Student: The target is an FBD domain-containing protein from the grasses (Poaceae), with this sequence: MNVMEDRDLAFMLERSPVLEILVIMGSQSQVRLRLISQSLRCVQLGHTYLEDIDVVDAPSLERLFLWDTILTGELTPPRMSSTRNHSSRLNIGRAPNLRMLGYLHPGGQELGITNSVIVAGSKESIVPSVQILAIEVQFGIRDAVKKVPGFLRCFPNLETLHVHSSSISEEPTGKVNLKFWQEGGPIKCVLQSLKKVFFNEFQGSKSEVAFLKFIAERGRVLEQMAVVVARECFSLGGNVNAKLKPLTSAKWNNKACKLELFKSPHDDVGGPAYSVEKACDFEFADPFDLNYHYKPERISVS

The starting design is a 72-residue minibinder: RRRRRLRVSDEFVELLAEFDDVDLDDLIVRAFIFINNDGSERLMLVINLDGDDDDFPFDDDGGETDIEFFAA

Backbone model:
């Protein structure tokens, strides 16, 4: 056999013209991956320490899933990733059909986009095809929160945003107030395309509320915001109503937007998760939406 | 809906271990035909780099087929 003179993994995948779904998981070592494939539609890189991922040329790729926690088939709780990796890099080259992407980690991950689009005579590093984004944010870390606008600006046509608020911040470095969001300039997806926001593990911090108020006040087409409140907020004598009042009383740009508040169904939620099986079902709209599994208890704020 | 497991050639597994600089004893590779709700079939490849089946995300829904993925 002589067809394998080029031993590039990407070359091997290209010679498998019917391979549509690739799952790589379980590495204890740093993973570096270059994706070159004409046929792949879904790539899942889970339970690994990712160093460098380069989506070089993947014209059929629709779904890219990255994170440290794997949720298998049935209704299993997400596992918490306790490992803090060194910074990782994700580069998105040619992926014109990429529709959903996550989880990304502002503050812990560098995002590069090498297939730029010309807007008003200037190159912009954007991925206009992405409609669903999932991010994990440490809202207790000022520098991490400050990177969120840059990540969102990469996806001007975003329709659905999943945010997981990390509970692992050991030493808050400061809060990010509403003024930061208001003064940062416009974010196209927030103004023109963002319809749904799912915020998981809300911990009651002012940085979280500032972000949510910004989305609510600027979201011209925002139809739904769902906030799942971490169980810790209830068990420490916290005043959940007081922490959420600034959000419920915000000057919502779209008055018809449905705000739904839920109690987290888990005492100890692991890291961000998605449905691995539903990610392989291209008729299933949003593998990051786990509410159909957990059916969290609704709460009221008066 | 269901998946049918395919055999994966030893040559393909060895080549993957070489490209990723992964210990062959830790590498588990499984291939499936994934059947969508509309009856269409899709080829899926699962590469587990730590040798721990406890993290495997998919159950088998039957025996292996005679068809081998990526024959040498």
């Amino acid at each position: 056999m002589n067809v394998m003179e080029d031993r590039d993994l990407a070359f091997m995948l290209e010679r498998s013209p019917v391979l549509e779904i690739l799952v790589i998981m379980g590495s204890q070592s740093q993973v570096r991956l270059r994706l070159i494939s004409q046929s792949l539609r879904c790539v899942q890189l889970g339970h690994t320490y990712l160093e460098d991922i380069d989506v070089v040329d993947a014209p059929s790729l629709e779904r890219l899933f990255l994170w440290d926690t794997i949720l298998t088939g049935e209704l299993t709780p997400p596992r918490m990733s306790s490992t803090r990796n060194h910074s990782s890099r994700l580069n998105i080259g040619r992926a014109p059909n990429l529709r959903m992407l996550g989880y990304l980690h502002p503050g812990g991950q560098e995002l590069g986009i090498t297939n730029s689009v010309i807007v008003a005579g200037s190159k912009e590093s954007i991925v206009p095809s992405v409609q669903i984004l999932a991010i994990e944010v440490q809202f207790g870390i000022r520098d991490a929160v400050k990177k969120v606008p840059g990540f969102l600006r990469c996806f001007p046509n975003l329709e659905t945003l999943h945010v997981h608020s990390s509970s692992i911040s050991e030493e808050p470095t400061g809060k990010v107030n509403l003024k930061f969001w208001q003064e940062g300039g416009p974010i196209k997806c927030v103004l023109q395309s963002l319809k749904k926001v799912f915020f998981n593990e809300f911990q009651g911090s002012k940085s979280e509320v500032a972000f949510l108020k910004f989305i609510a006040e600027r979201g011209r087409v925002l139809e739904q915001m769902a906030v799942v409140v971490a169980r810790e907020c209830f068990s420490l004598g916290g005043n959940v109503n007081a922490k959420l009042k600034p959000l419920t009383s915000a000057k919502w740009n779209n008055k018809a937007c449905k705000l739904e508040l839920f109690k987290s169904p888990h005492d100890d939620v692991g890291g961000p998760a998605y449905s691995v099986e539903k990610a392989c079902d291209f008729e299933f709209a949003d593998p990051f939406d786990l509410n159909y599994h957990y059916k969290p208890e609704r709460i009221s704020v008066s | 809906r269901r998946r049918r497991r395919l055999r994966v050639s030893d040559e393909f597994v060895e080549l993957l271990a070489e490209f990723d600089d992964v210990d062959l004893d830790d590498l588990i590779v499984r291939a499936f035909i994934f059947i969508n709700n509309d009856g269409s079939e899709r080829l899926m490849l699962v590469i587990n780099l730590d040798g721990d089946d406890d993290d495997f995300p998919f159950d088998d829904d039957g025996g292996e087929t005679d068809i081998e993925f990526f024959a040498a």

How does it sit on the target?

Tutor: Every structure here is predicted, and effects on binding are computed from those structures rather than measured. The binder's third strand pairs with a target strand: Leu43, Leu45, Ile47 and the loop residues Leu49 and Asp50 form backbone hydrogen bonds along the target from Glu20 to Gly26. The binder's first helix lays Phe12, Leu15 and Phe19 against target Met12. Binder Arg3, Phe34 and Phe58 meet the target helix carrying Val276, Glu277 and Cys280.

Student: What happens with the first mutation, N36H?

Tutor: Asn36, on the binder's second strand, has no consistent target contact. Predicted binding is weaker with histidine, so the starting design remains the parent sequence, on which the next mutation is made. The variant cannot be placed reliably, which leaves the cause unclear.

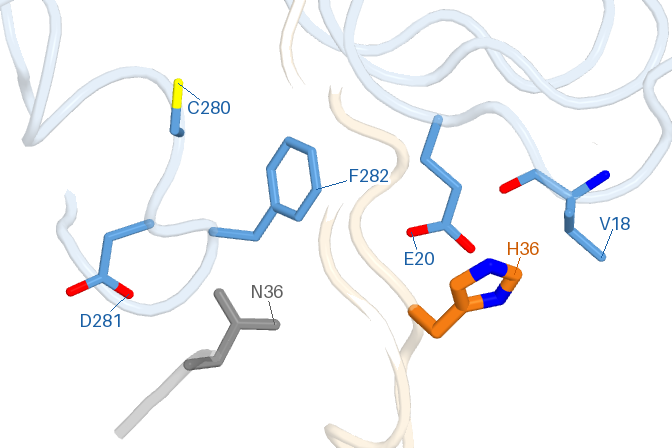
N36H overlaid on the parent's pose, with the old side chain gray, the new one orange and target Glu20, Cys280, Asp281 and Phe282 blue. Here and below, any dashes link polar atoms that lie close in one sampled model; the description keeps to bonds found in a majority of the models.

Student: And F56Y, in a binder loop?

Tutor: Phe56 also lacks a lasting contact with the target. The modelled interface deteriorates, and phenylalanine stays. Tyrosine adds only a hydroxyl, but no dependable binding arrangement emerges to show why that matters.

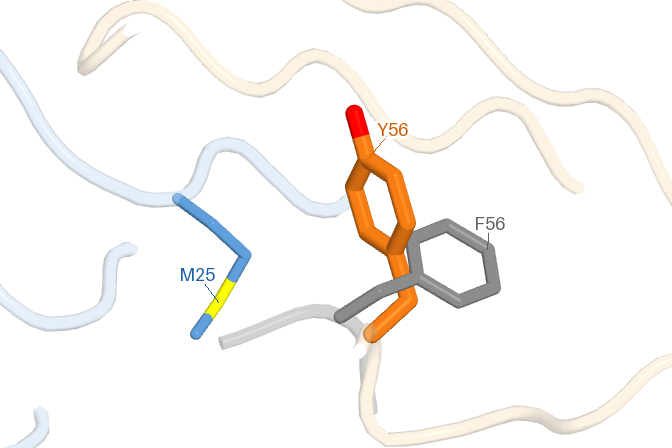
F56Y beside target Met25.

Student: R7E reverses a charge. What does that do?

Tutor: Arg7 lies in a binder loop with no regular partner on the target. Predicted binding is about the same, and the mutation is not kept. The binder shifts, but Glu7 finds no partner either, which may be why the charge matters little.

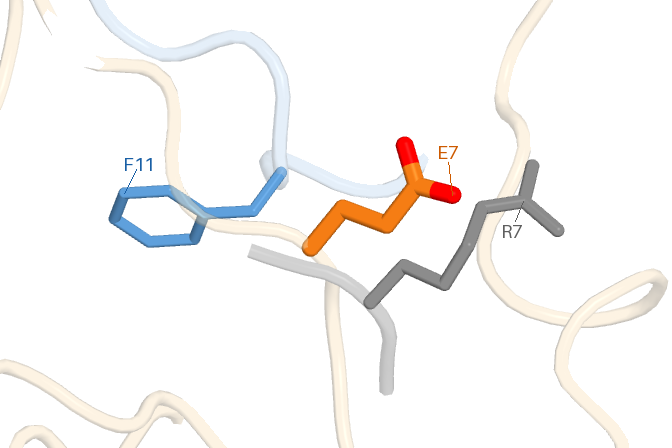
R7E with target Phe11.

Student: What about L45Y, on the third strand?

Tutor: Binder Leu45 rests against target Leu19 and Leu22, while its backbone pairs with target Ile21 and Val23. Tyrosine is predicted to impair binding and is dropped. The variant has no trustworthy placement, but a bulky ring with a polar tip plausibly fits poorly between those leucines.

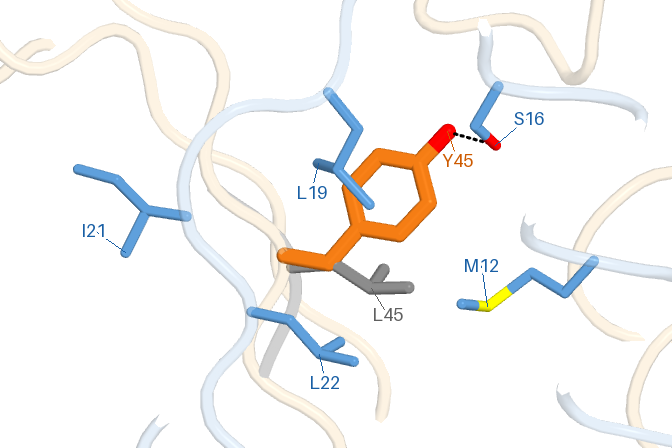
L45Y among target Met12, Ser16, Leu19, Ile21 and Leu22.

Student: How does R42H fare on the same strand?

Tutor: Binder Arg42 lies against target Glu20 and Phe282, close to the like charge of target Arg41. The modelled interface improves, and R42H enters the parent sequence. His42 keeps that packing and hydrogen-bonds to Glu20. As the pose shifts, binder Phe34 also reaches target Ile21, Glu277 and Asp281. A compact, mostly neutral histidine probably eases the repulsion from Arg41 while offering Glu20 a polar partner.

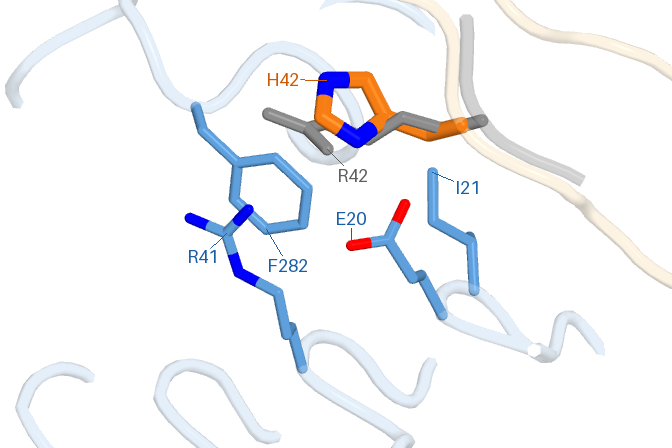
R42H with target Glu20, Ile21, Arg41 and Phe282.

Student: D38E lengthens an acidic side chain. What follows?

Tutor: In the current parent, binder loop residue Asp38 touches target Glu283 despite their shared charge. This round brings a predicted loss, so aspartate stays. Glu38 still touches Glu283 but now has its charge near target Asp281, and the hydrogen bonds of binder Asn36 and Asn37 are rearranged or lost. The longer acid may unsettle this polar network.

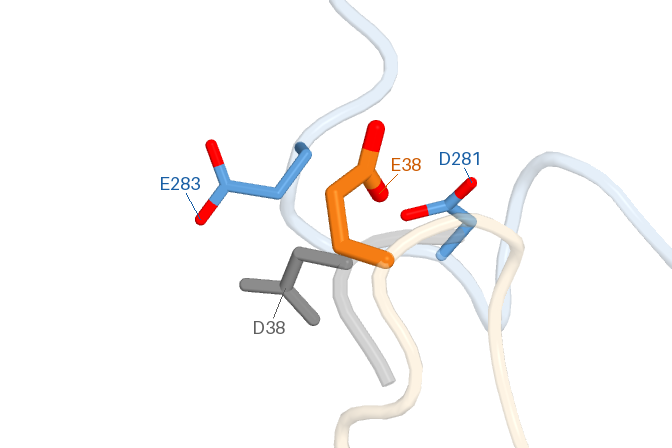
D38E near target Asp281 and Glu283.

Student: And the opposite exchange, E18D?

Tutor: Glu18, in the binder's first helix, makes no sustained target contact. Predicted binding is essentially unchanged, and the parent sequence stands. The pose shifts, yet Asp18 is equally unengaged, so length seems unimportant here.

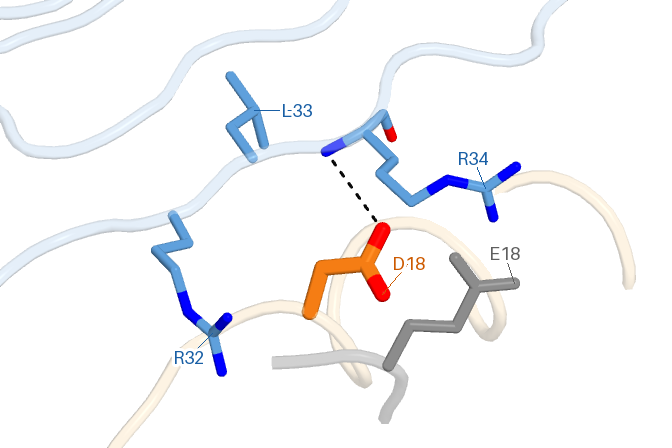
E18D with target Arg32, Leu33 and Arg34, the parent binder overlaid on the new pose.

Student: What does L49E do?

Tutor: Leu49, just beyond the binder's third strand, now nestles against target Met4 and Ile24 and shares a backbone hydrogen bond with target Met25. Predicted binding is weaker, and leucine is retained. Glu49 holds no stable contact, and the binder adopts a different pose. Burying a charge among nonpolar side chains is costly, which could dislodge this end of the pairing.

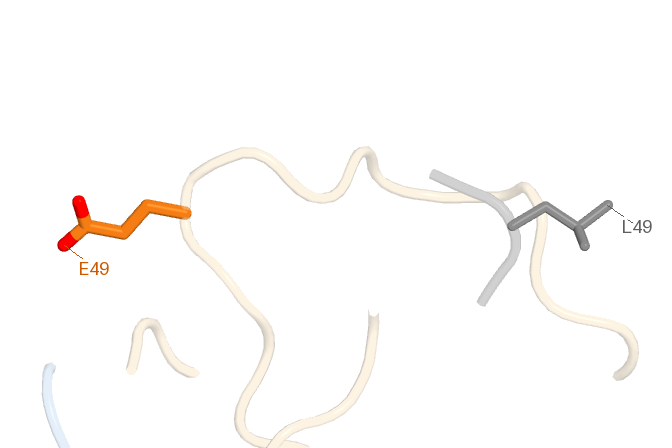
L49E with the parent binder overlaid on the new pose and no target residue near enough to draw.

Student: What if position 42 changes again, with H42Y?

Tutor: Binder His42 has its hydrogen bond to target Glu20 and its contact with target Phe282. The modelled interface deteriorates, so histidine remains. Tyr42 touches more of the target, adding Ile21 and Arg41, and hydrogen-bonds to Arg41 instead of Glu20. However, binder Phe34 loses target Ile21 and Glu277, and binder Asn36 loses its bond to the Phe282 backbone. The larger ring seems to gain local contacts at the second strand's expense.

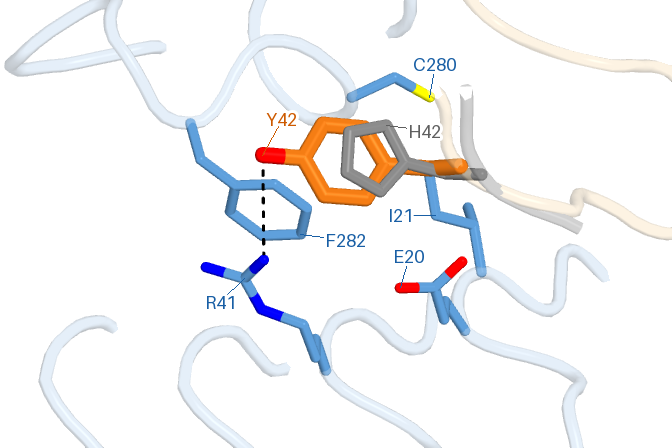
H42Y among target Glu20, Ile21, Arg41 and Phe282.

Student: How about F12I, in the first helix?

Tutor: In this parent, binder Phe12 only grazes target Ser16. There is no clear predicted gain or loss, and the mutation is left behind. Ile12 has no persistent target contact, and the binder sits differently. The ring may contribute little, though the contacts do not explain why a different pose does about as well.

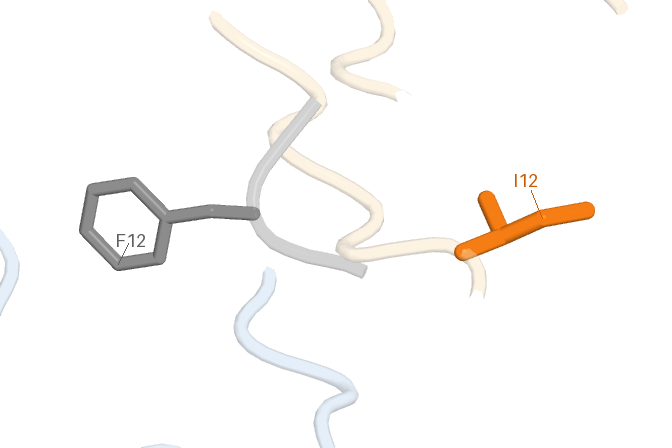
F12I with the parent binder superimposed on the new pose and no target residue within drawing distance.

Student: What comes of N36D?

Tutor: With His42 in place, binder Asn36 hydrogen-bonds to the target backbone at Cys280 and Phe282 and leans on target Asp281. Aspartate is predicted to impair binding and is not adopted. Asp36 still touches Asp281, but the hydrogen bonds disappear and like charges meet. Losing the amide donor while adding repulsion probably accounts for it. Since histidine also fares worse in the starting design, a small neutral amide seems to suit this spot.

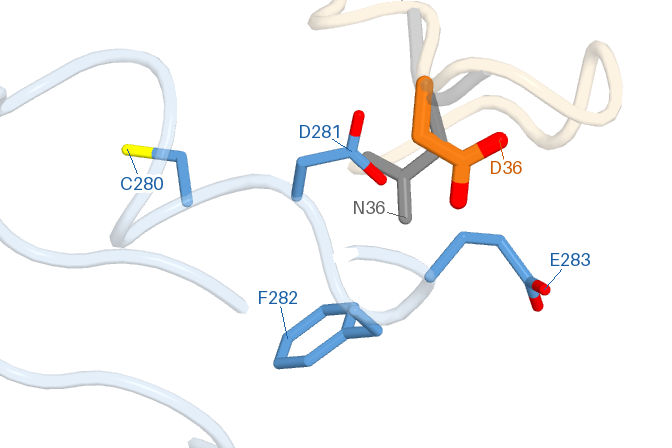
N36D beside target Cys280, Asp281, Phe282 and Glu283.

Student: D61F trades an acid for an aromatic ring. What is the result?

Tutor: Asp61 sits in a binder loop without a settled target contact. The modelled interface is about as good as before, so the parent sequence is unchanged. Although the pose shifts, Phe61 does not engage the target, presumably leaving the ring nothing to contribute.

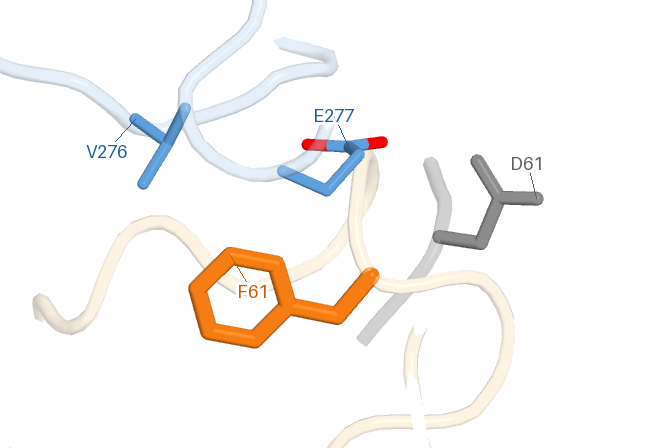
D61F with target Val276 and Glu277, the parent binder overlaid on the new pose.

Student: And F34Q, on the second strand?

Tutor: Binder Phe34 contacts target Ile21, Glu277, Cys280 and Asp281. Predicted binding is stronger, and F34Q joins R42H in the parent sequence. Gln34 trades that packing for a hydrogen bond to the Cys280 backbone. In the shifted pose, binder Asn37 bonds to target Glu283 instead of Asp281 and binder Phe58 reaches Cys280, although binder Asn36 loses some contacts. An amide may suit this acidic patch better than a nonpolar ring, but the surrounding rearrangement could also contribute.

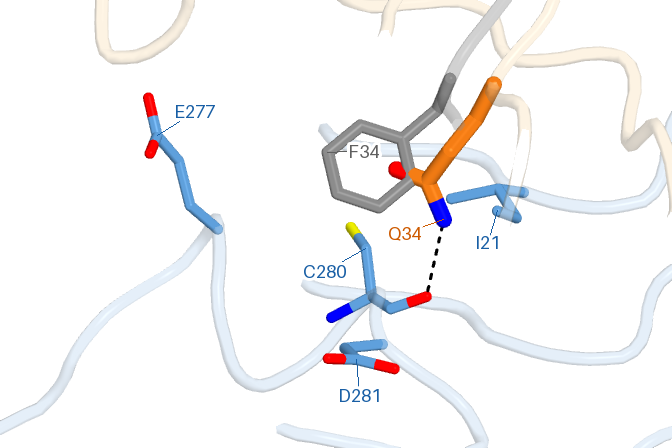
F34Q with target Ile21, Glu277, Cys280 and Asp281.

Student: What happens with D20F?

Tutor: Asp20, in the binder's first helix, touches target Met4. The predicted gain is large, and D20F is carried forward. Phe20 settles against target Ile24 and Val31, while binder Leu49 moves from target Ile24 and Ser27 onto Met25. The likely reason is that the ring buries a hydrophobic surface that a short, charged aspartate cannot cover favorably. Unlike at position 61, phenylalanine here has nonpolar partners.

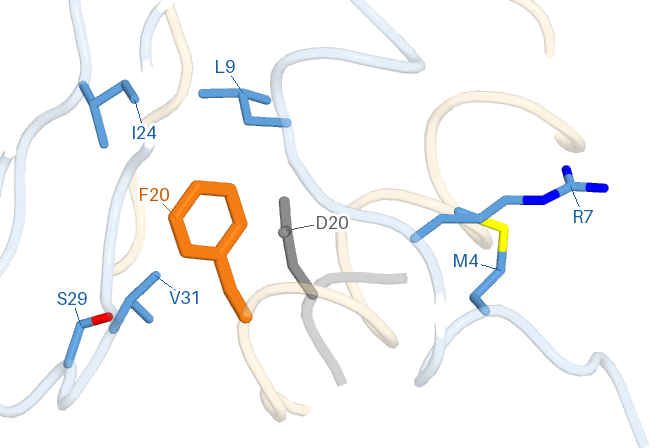
D20F with target Met4, Leu9, Ile24 and Val31.

Student: What about L45K?

Tutor: Binder Leu45 still lies against target Leu19 and Leu22. Predicted binding is far weaker, so leucine stays. Lys45 preserves the backbone pairing and the Leu19 contact and hydrogen-bonds to target Ser16, but loses Leu22. The pose shifts, separating binder Phe20 from target Ile24 and breaking the bond from binder Gln34 to target Cys280. Together with L45Y, this suggests a site that needs a nonpolar side chain of moderate size.

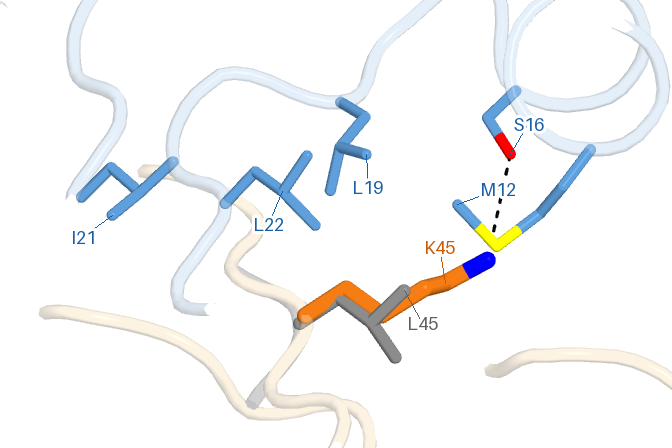
L45K among target Met12, Ser16, Leu19, Ile21 and Leu22.

Student: Which design ranks best overall?

Tutor: The one carrying D20F, F34Q and R42H, with a confidently modelled interface and far stronger predicted binding than the start: RRRRRLRVSDEFVELLAEFFDVDLDDLIVRAFIQINNDGSEHLMLVINLDGDDDDFPFDDDGGETDIEFFAA

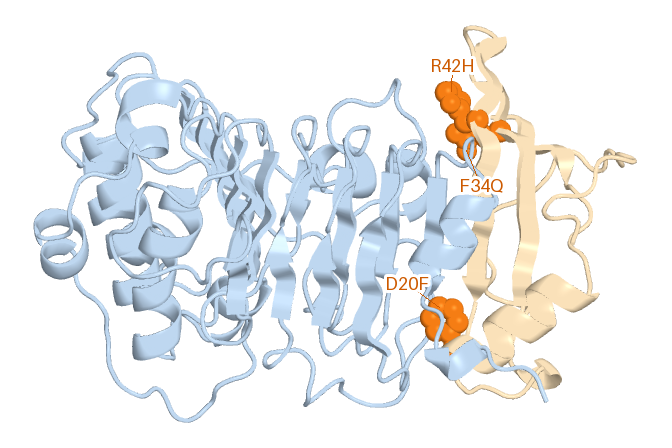
The whole final complex, with the target pale blue, the binder pale orange and the side chains from D20F, F34Q and R42H as orange spheres.

Student: So what does this target want from a binder?

Tutor: The predictions favor a binder strand paired with the target backbone from Glu20 to Met25, with hydrophobic side chains from Leu43 through Ile47 and at Leu49. Beside it, they favor a helix offering nonpolar groups, notably Phe20 against target Ile24 and Val31, while binder Phe58 covers target Val23, Val276 and Cys280.

Near target Glu20 and the acidic stretch from Glu277 to Glu283, they favor largely neutral hydrogen-bonding side chains: histidine at binder position 42, glutamine at 34 and asparagine at 36.

They disfavor lysine or tyrosine at 45, glutamate at 49, arginine or tyrosine at 42, aspartate or histidine at 36, a longer acid at 38 and, for unclear reasons, tyrosine at 56. The mutations tried at 7, 12, 18 and 61 make little predicted difference. Matching each patch's chemistry appears to count for more than simply touching more of the target.